# Tuning a nanobody against a helix-hairpin-helix protein

The target, a helix-hairpin-helix domain-containing protein from Ferrimonas lipolytica, possibly a single domain of it: MSADKGTTTAAVKAPVSATSKAQSSKNRVNINSASATQLANGLTGIGAKKAQAIVEFRSTHGKFKNINELSKVKGIGAELIAKNIERIAL

The starting nanobody: QVQLQESGGGLVQPGGSLRLSCAASGSIGEIAFVGWYRQAPGKQREPVAISDSDGRTHYAEPVKGRFTISRDNAQNKVYLQMNSLKPEDTAVYYCWLLDRGSNGPSWGQGTQVTVSS

Co-folded model of the target and the binder:
Amino acid sequence: MSADKGTTTAAVKAPVSATSKAQSSKNRVNINSASATQLANGLTGIGAKKAQAIVEFRSTHGKFKNINELSKVKGIGAELIAKNIERIAL
Amino acid sequence: QVQLQESGGGLVQPGGSLRLSCAASGSIGEIAFVGWYRQAPGKQREPVAISDSDGRTHYAEPVKGRFTISRDNAQNKVYLQMNSLKPEDTAVYYCWLLDRGSNGPSWGQGTQVTVSS
């Protein structure tokens, strides 16, 4: 028997997605690798200025270690993170 | 790792109040954000309220002044006090949390709130 014999959902192969309800990684934007254009297109309420701020932040401070660090970017607060919580990947 | 269970939903008259609870259990790290989303029939989920890592609260425009998020760290619970309820508040309400070390949120199962005469 495999280590995941107690599988709770069909999405068990991706550990994060195994507990997700309807979350799909297909719609997520990687904040450590996406271009400013990809960030602006993929995240709600984040336009060109905020997308560039994300890119500049990770360029200056290093890659984001968790989603919480996104709140350190100027113009991005808890409300924007909450709107996009299902769309953010690292 | 973290399990969330909502309760406190139900049927309520317009103008009424409900208090939703969200019990967190399992391996709970340092919490960065906790919040509530809702999904009305035929609509996408939308954020309702969030409590950030600094303890500041934020609310979606339609609920400002009517809803209040709070925490009880001793009991590992998050609450949503909903006052002056309107039919448009009818939705399934989900709690979620993000701990500092995780790459994504943990979600609850949802609790139905129905506002109807």

The site comprised the target's helical residues Ile67, Asn68, Ala78, Glu79 and Ile81 through Glu86, with Arg28, Lys65, Asn66 and Leu90 in loops. The nanobody's framework met the area around Ala82 and Ile85, CDR1 and CDR2 lay near Ala78, and CDR3 reached Asn66, Ile67 and Leu90.

Every structure and outcome here came from computation, with nothing measured. Residues are numbered sequentially along each chain, without an antibody scheme, and all mutations are in the binder.

## R100Y and P105D

The candidate with R100Y and P105D was a poorer predicted binder than the start, which was kept. In CDR3, Arg100 had made a backbone hydrogen bond to the target's Asn66, and Pro105 had rested against the target's Ile85. The new complex could not be placed reliably. Putting a charge beside greasy Ile85 may have been costly, but either mutation could have been responsible.

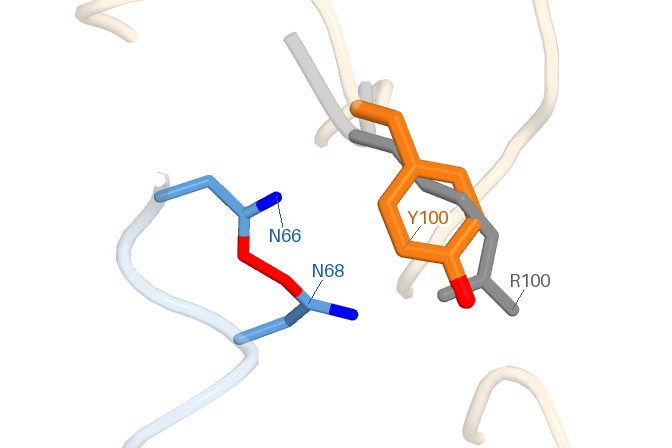
R100Y near the target's Asn66 and Asn68, with the old side chain gray, the new one orange and target residues blue. Dashes in these pictures mark polar contacts in a single prediction; the discussion ignores those that don't recur across predictions.

## Y59D and R100I

Y59D with R100I was predicted to be tolerated, without displacing the start. CDR2 position 59 had no lasting target contact either way. Ile100 only grazed the target's Asn66, suggesting that the earlier backbone bond was dispensable.

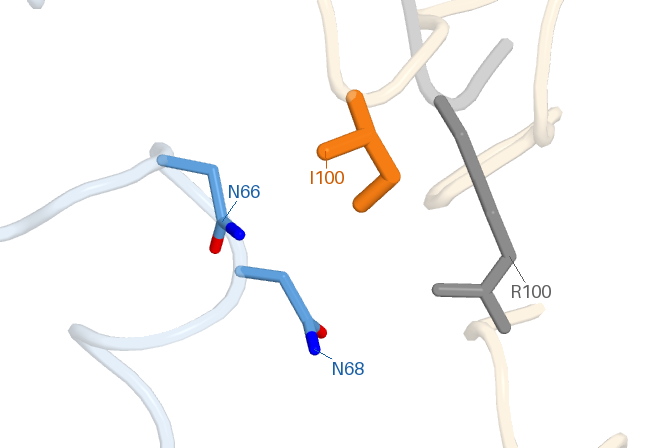
R100I near the target's Asn66 and Asn68.

## Y59W

Y59W left the modelled interaction about level, and the start stayed. Tyr59 had no regular partner on the target, so a larger ring presumably had little to gain, although this candidate's pose was uncertain.

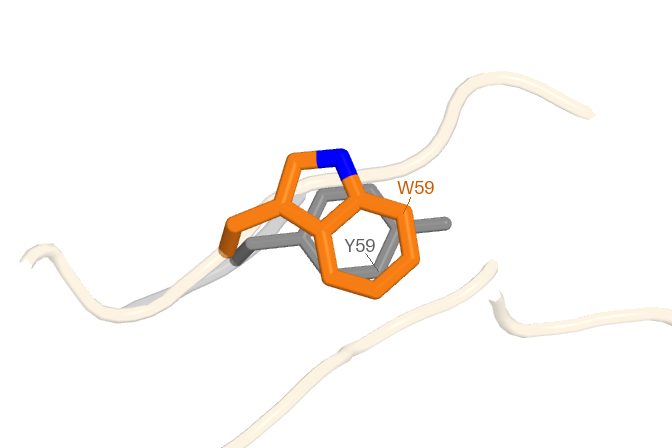
Y59W, with no target residue close enough to draw.

## S102G and G104R

With S102G and G104R, the modelled interaction got stronger, making this the best design so far. Ser102 had brushed the target's Asn66 and Ile67, whereas Gly102 formed a backbone-to-backbone hydrogen bond with Ile67. Position 104 traded a faint touch on Ile67 for contact with the target's Arg28, despite their like charges. The new bond plausibly helped, though the two CDR3 mutations were not separated.

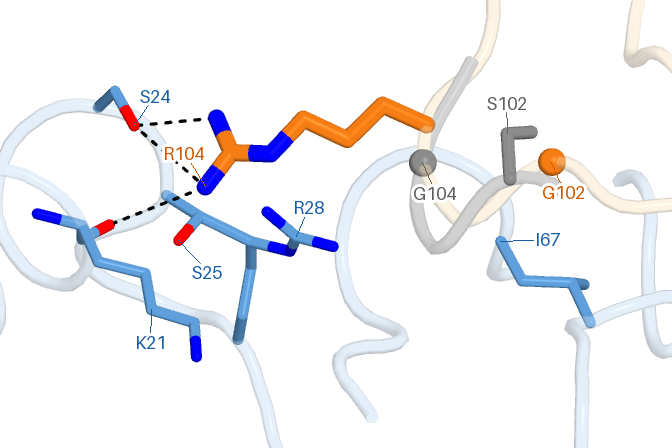
G104R and S102G with the target's Lys21, Ser24, Ser25, Arg28 and Ile67.

## N103T

N103T alone gave a far better predicted binder and was carried forward. Both residues lay against the target's Leu90, so the contacts did not explain the gain. Threonine's compact, branched side chain may have suited that hydrophobic neighbor, or steadied CDR3, better than asparagine's amide.

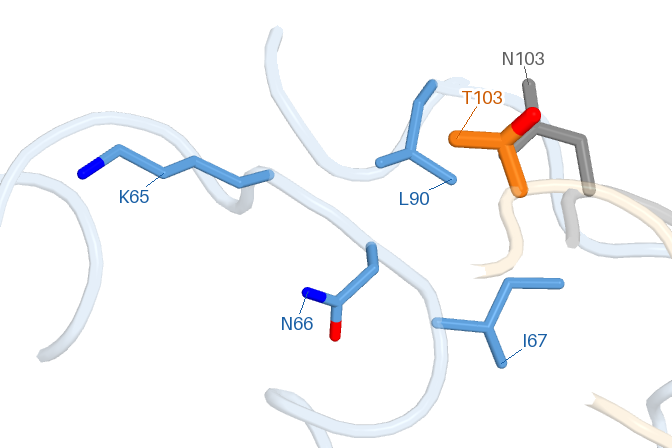
N103T with the target's Lys65, Asn66, Ile67 and Leu90.

## F33Y and D54G

F33Y and D54G together were predicted to be advantageous, and both were retained. In CDR1, Tyr33 preserved phenylalanine's contacts with the target's Asn68, Ala78 and Ile81 and added a hydrogen bond to Asn68. CDR2 position 54 stayed clear of the target. The bond was the visible difference, but an indirect effect of glycine was also possible.

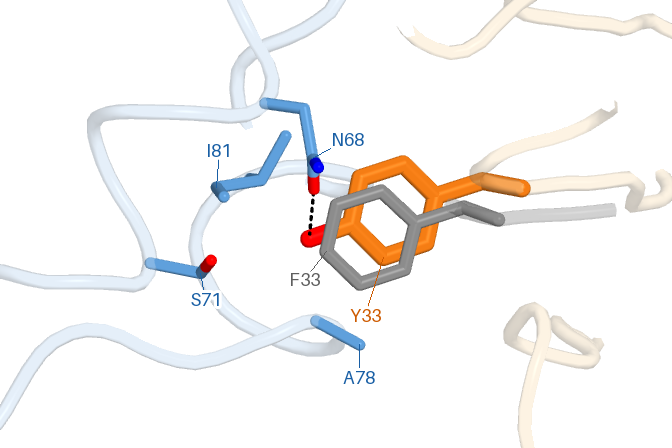
F33Y with the target's Asn68, Ser71, Ala78 and Ile81.

## R100F, G101S, G102S and T103Y

Combining R100F, G101S, G102S and T103Y made a much poorer predicted binder, and the set was dropped. This CDR3 stretch had held the target's Ile67 and Leu90 and skimmed Asn66 and Asn68. No dependable pose remained. Two new rings may have crowded the loop, though no single mutation could be blamed.

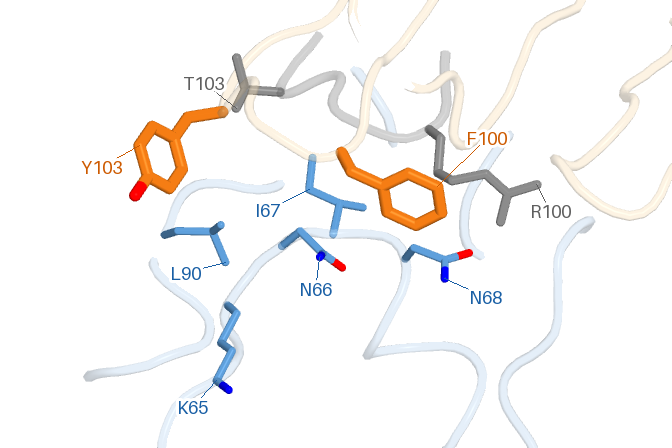
T103Y and R100F with the target's Lys65, Asn66, Ile67, Asn68 and Leu90.

## L98F

L98F was predicted to be severely damaging and was discarded. Leu98 in CDR3 had nestled against the target's Ile67, and with phenylalanine the binding arrangement became unclear. Both side chains are hydrophobic, so shape was the likelier problem: a broad, rigid ring may not have fitted.

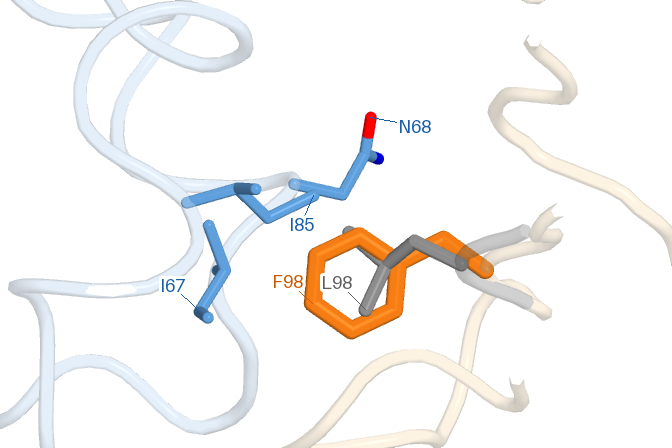
L98F with the target's Ile67, Asn68 and Ile85.

## D99Y

D99Y made little difference to predicted binding and was not adopted. Neither residue at this CDR3 position engaged the target consistently, which may explain why so different a side chain was tolerated.

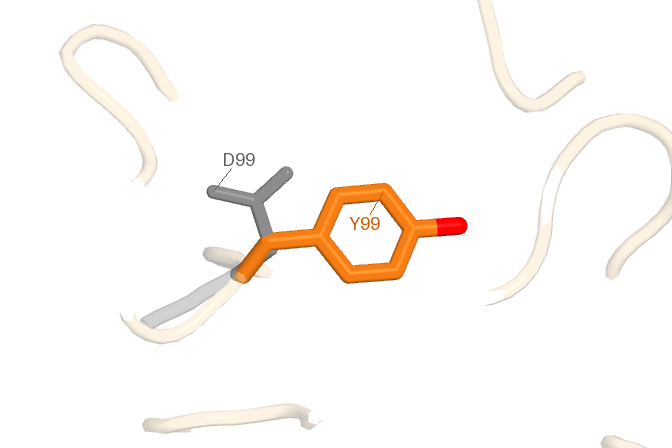
D99Y, with the old binder laid onto the new pose and no target residue near enough to draw.

## I28L, I31V, D99Y and R100K

The candidate carrying I28L, I31V, D99Y and R100K was a better predicted binder and became the best design so far. CDR1 positions 28 and 31 remained off the interface, as did 99. Lys100, like arginine, only skimmed the target's Asn66 and Asn68. The contacts offered no explanation, though D99Y alone had done little.

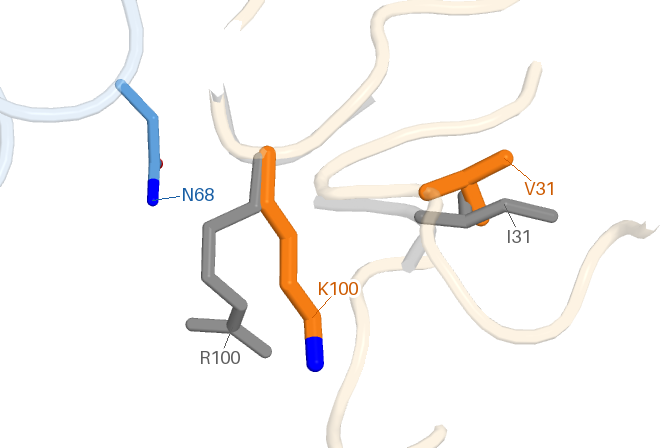
R100K and I31V with the target's Asn68.

## D52I and W96L

Under D52I and W96L, the modelled interaction got much weaker, and neither was kept. CDR2 position 52, by then out of contact, gained the target's Asn68 and Ala78. In CDR3, Trp96 had covered the target's Ala82 and Ile85, but leucine reached only Ile85.

The pose shifted: the binder's Tyr33 left Asn68 and Ala78 for Ala82 and Ile85, losing its hydrogen bond, and its Pro47 also met Ala82. Removing the broad tryptophan may have unseated the binder, or Ile52 may have pushed it aside.

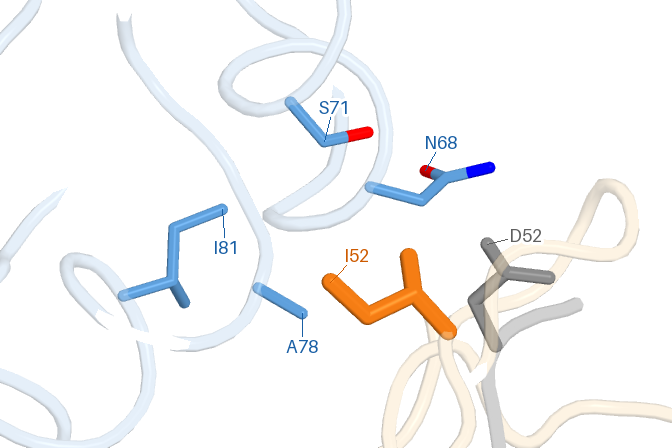
D52I with the target's Asn68, Ser71, Ala78 and Ile81, the old binder laid onto the new pose.

## Y33K and G102F

Y33K with G102F was predicted to be highly damaging and was set aside. Tyr33 had contacted the target's Asn68, Ala78 and Ile81, and Gly102 had bonded to its Ile67. This candidate could not be positioned with confidence. A charge on a largely nonpolar patch and a bulky ring in the loop were both plausible causes.

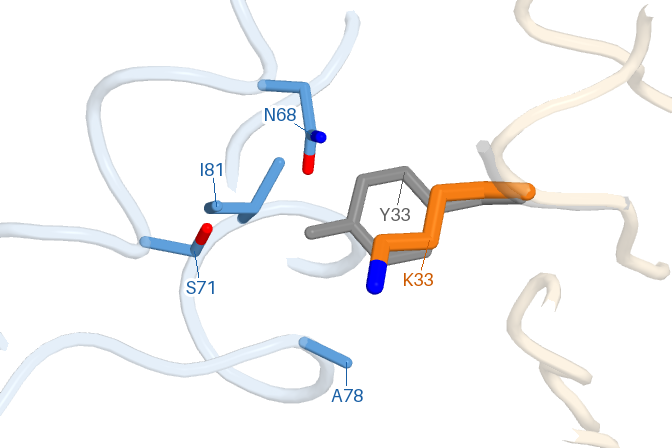
Y33K with the target's Asn68, Ser71, Ala78 and Ile81, the variant laid onto the earlier design's pose.

## T103I and R104G

T103I and R104G were predicted to be tolerated, leaving the best design so far unchanged. Isoleucine, branched like threonine, maintained contact with the target's Leu90. Gly104 gave up the approach to the target's Arg28 and lightly met Ile67. Unless the effects cancelled, neither threonine's hydroxyl nor Arg104 was essential.

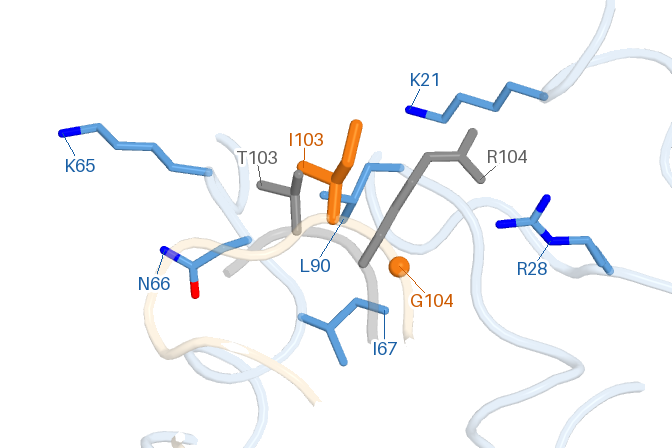
T103I and R104G with the target's Lys21, Arg28, Lys65, Asn66, Ile67 and Leu90.

## K100H, G101S, G102E and R104G

A far poorer predicted binder came from K100H, G101S, G102E and R104G, so none was retained. Yet His100 gained a hydrogen bond to the target's Asn68, Ser101 still brushed Asn66, and Glu102 kept the backbone bond to Ile67. Gly104 again left Arg28. These contacts did not account for the loss, and the extra bond was no guarantee of a predicted gain.

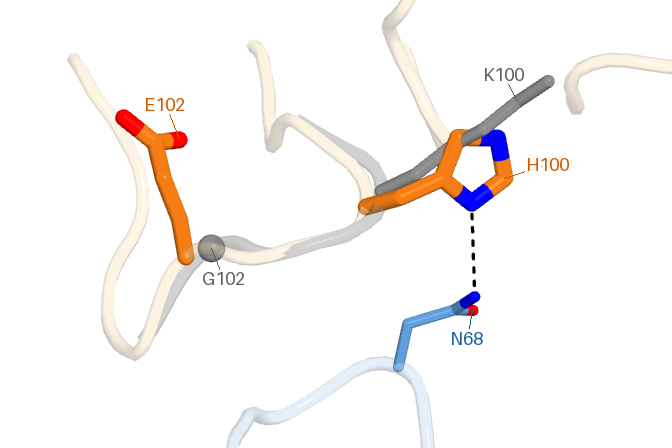
K100H and G102E with the target's Asn68, the old binder laid onto the new pose.

## Y33I and Y59H

Y33I and Y59H strengthened the modelled interaction, giving a new best design so far. Ile33 lost the target's Asn68, hydrogen bond included, but kept Ala78 and Ile81. His59 gave up a marginal contact with the target's Glu79. Credit could not be divided, but nonpolar contact appeared sufficient at position 33.

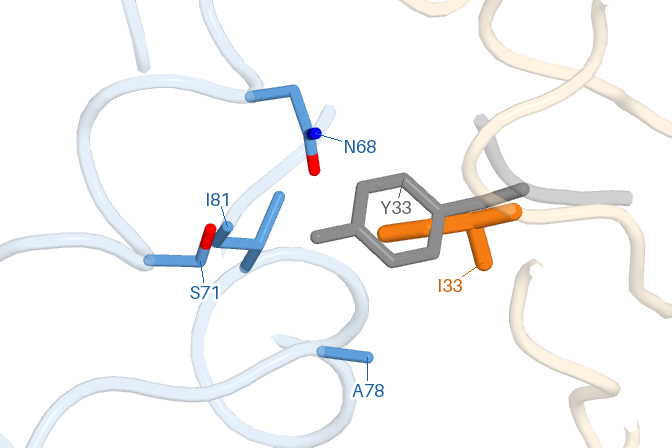
Y33I with the target's Asn68, Ser71, Ala78 and Ile81.

## I33L, L98M, G101D and T103I

With I33L, L98M, G101D and T103I, the modelled interaction got weaker, and the set was rejected. Positions 33, 101 and 103 kept their partners, while Met98 extended beyond the target's Ile67 to Asn68 and Ile85. Broader contact did not bring a better prediction, and the cause remained unclear.

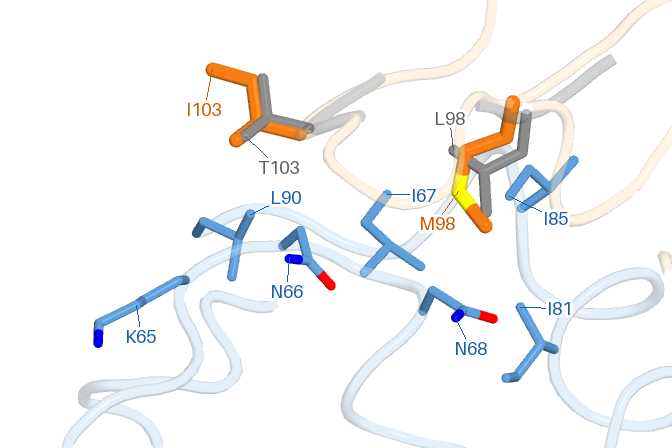
L98M and T103I with the target's Lys65, Asn66, Ile67, Asn68, Ile81, Ile85 and Leu90.

## G101N and G102S

G101N and G102S gave a comparable predicted binder and were not carried forward. Asn101 still grazed the target's Asn66, and Ser102 preserved the backbone bond to Ile67. That bond therefore did not require glycine in this setting.

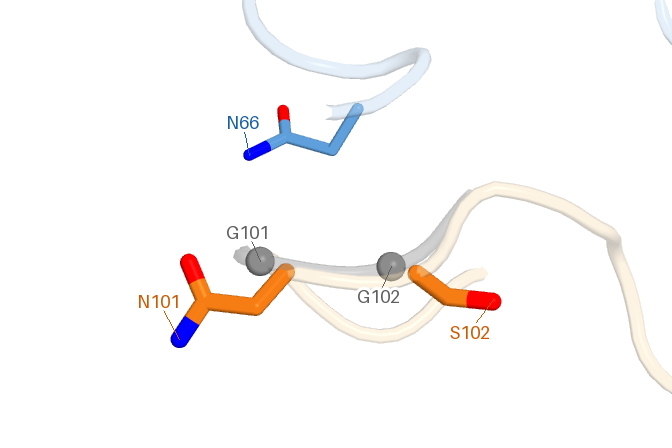
G102S and G101N with the target's Asn66.

## What this target wants

The overall best, reached with Y33I and Y59H, was a far better predicted binder than the start and had a confidently modelled interface.

Its sequence: QVQLQESGGGLVQPGGSLRLSCAASGSLGEVAIVGWYRQAPGKQREPVAISDSGGRTHHAEPVKGRFTISRDNAQNKVYLQMNSLKPEDTAVYYCWLLYKGGTRPSWGQGTQVTVSS

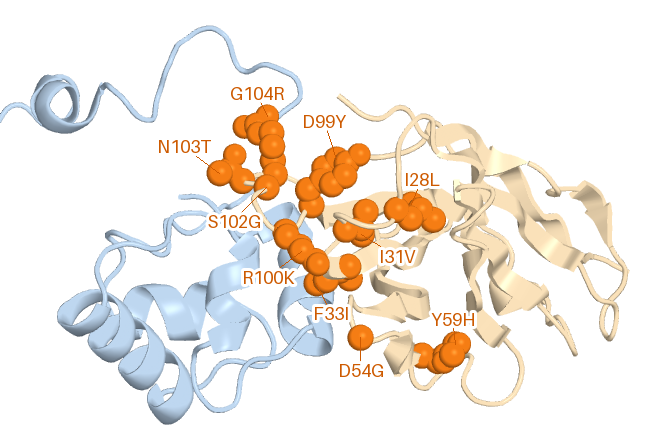
The final complex, target pale blue and binder pale orange, with side chains that differ from the start as orange spheres.

The predictions favored hydrophobic cover for the target's helices: the binder's Trp96 on Ala82 and Ile85, Pro105 and Trp107 on Ile85, Leu98 on Ile67, and a nonpolar residue such as Ile33 on Ala78 and Ile81.

Several contacts persisted without being tested by mutation. The binder's Tyr37 hydrogen-bonded to the backbone of the target's Ala82 and Lys83, Arg45 formed a salt bridge with Glu86, and Ala32, Pro47, Ile50 and His58 lay against Asn68, Lys83, Ala78 and Glu79, respectively.

In CDR3, the predictions favored a small residue at 102, bonded through its backbone to the target's Ile67, and a branched one at 103 against Leu90, with threonine the clearest single gain. They argued most directly against phenylalanine at 98. With less certainty, because the mutations came in groups, they also disfavored shrinking Trp96, charge at 33 or 105, and large side chains at 102 or 103.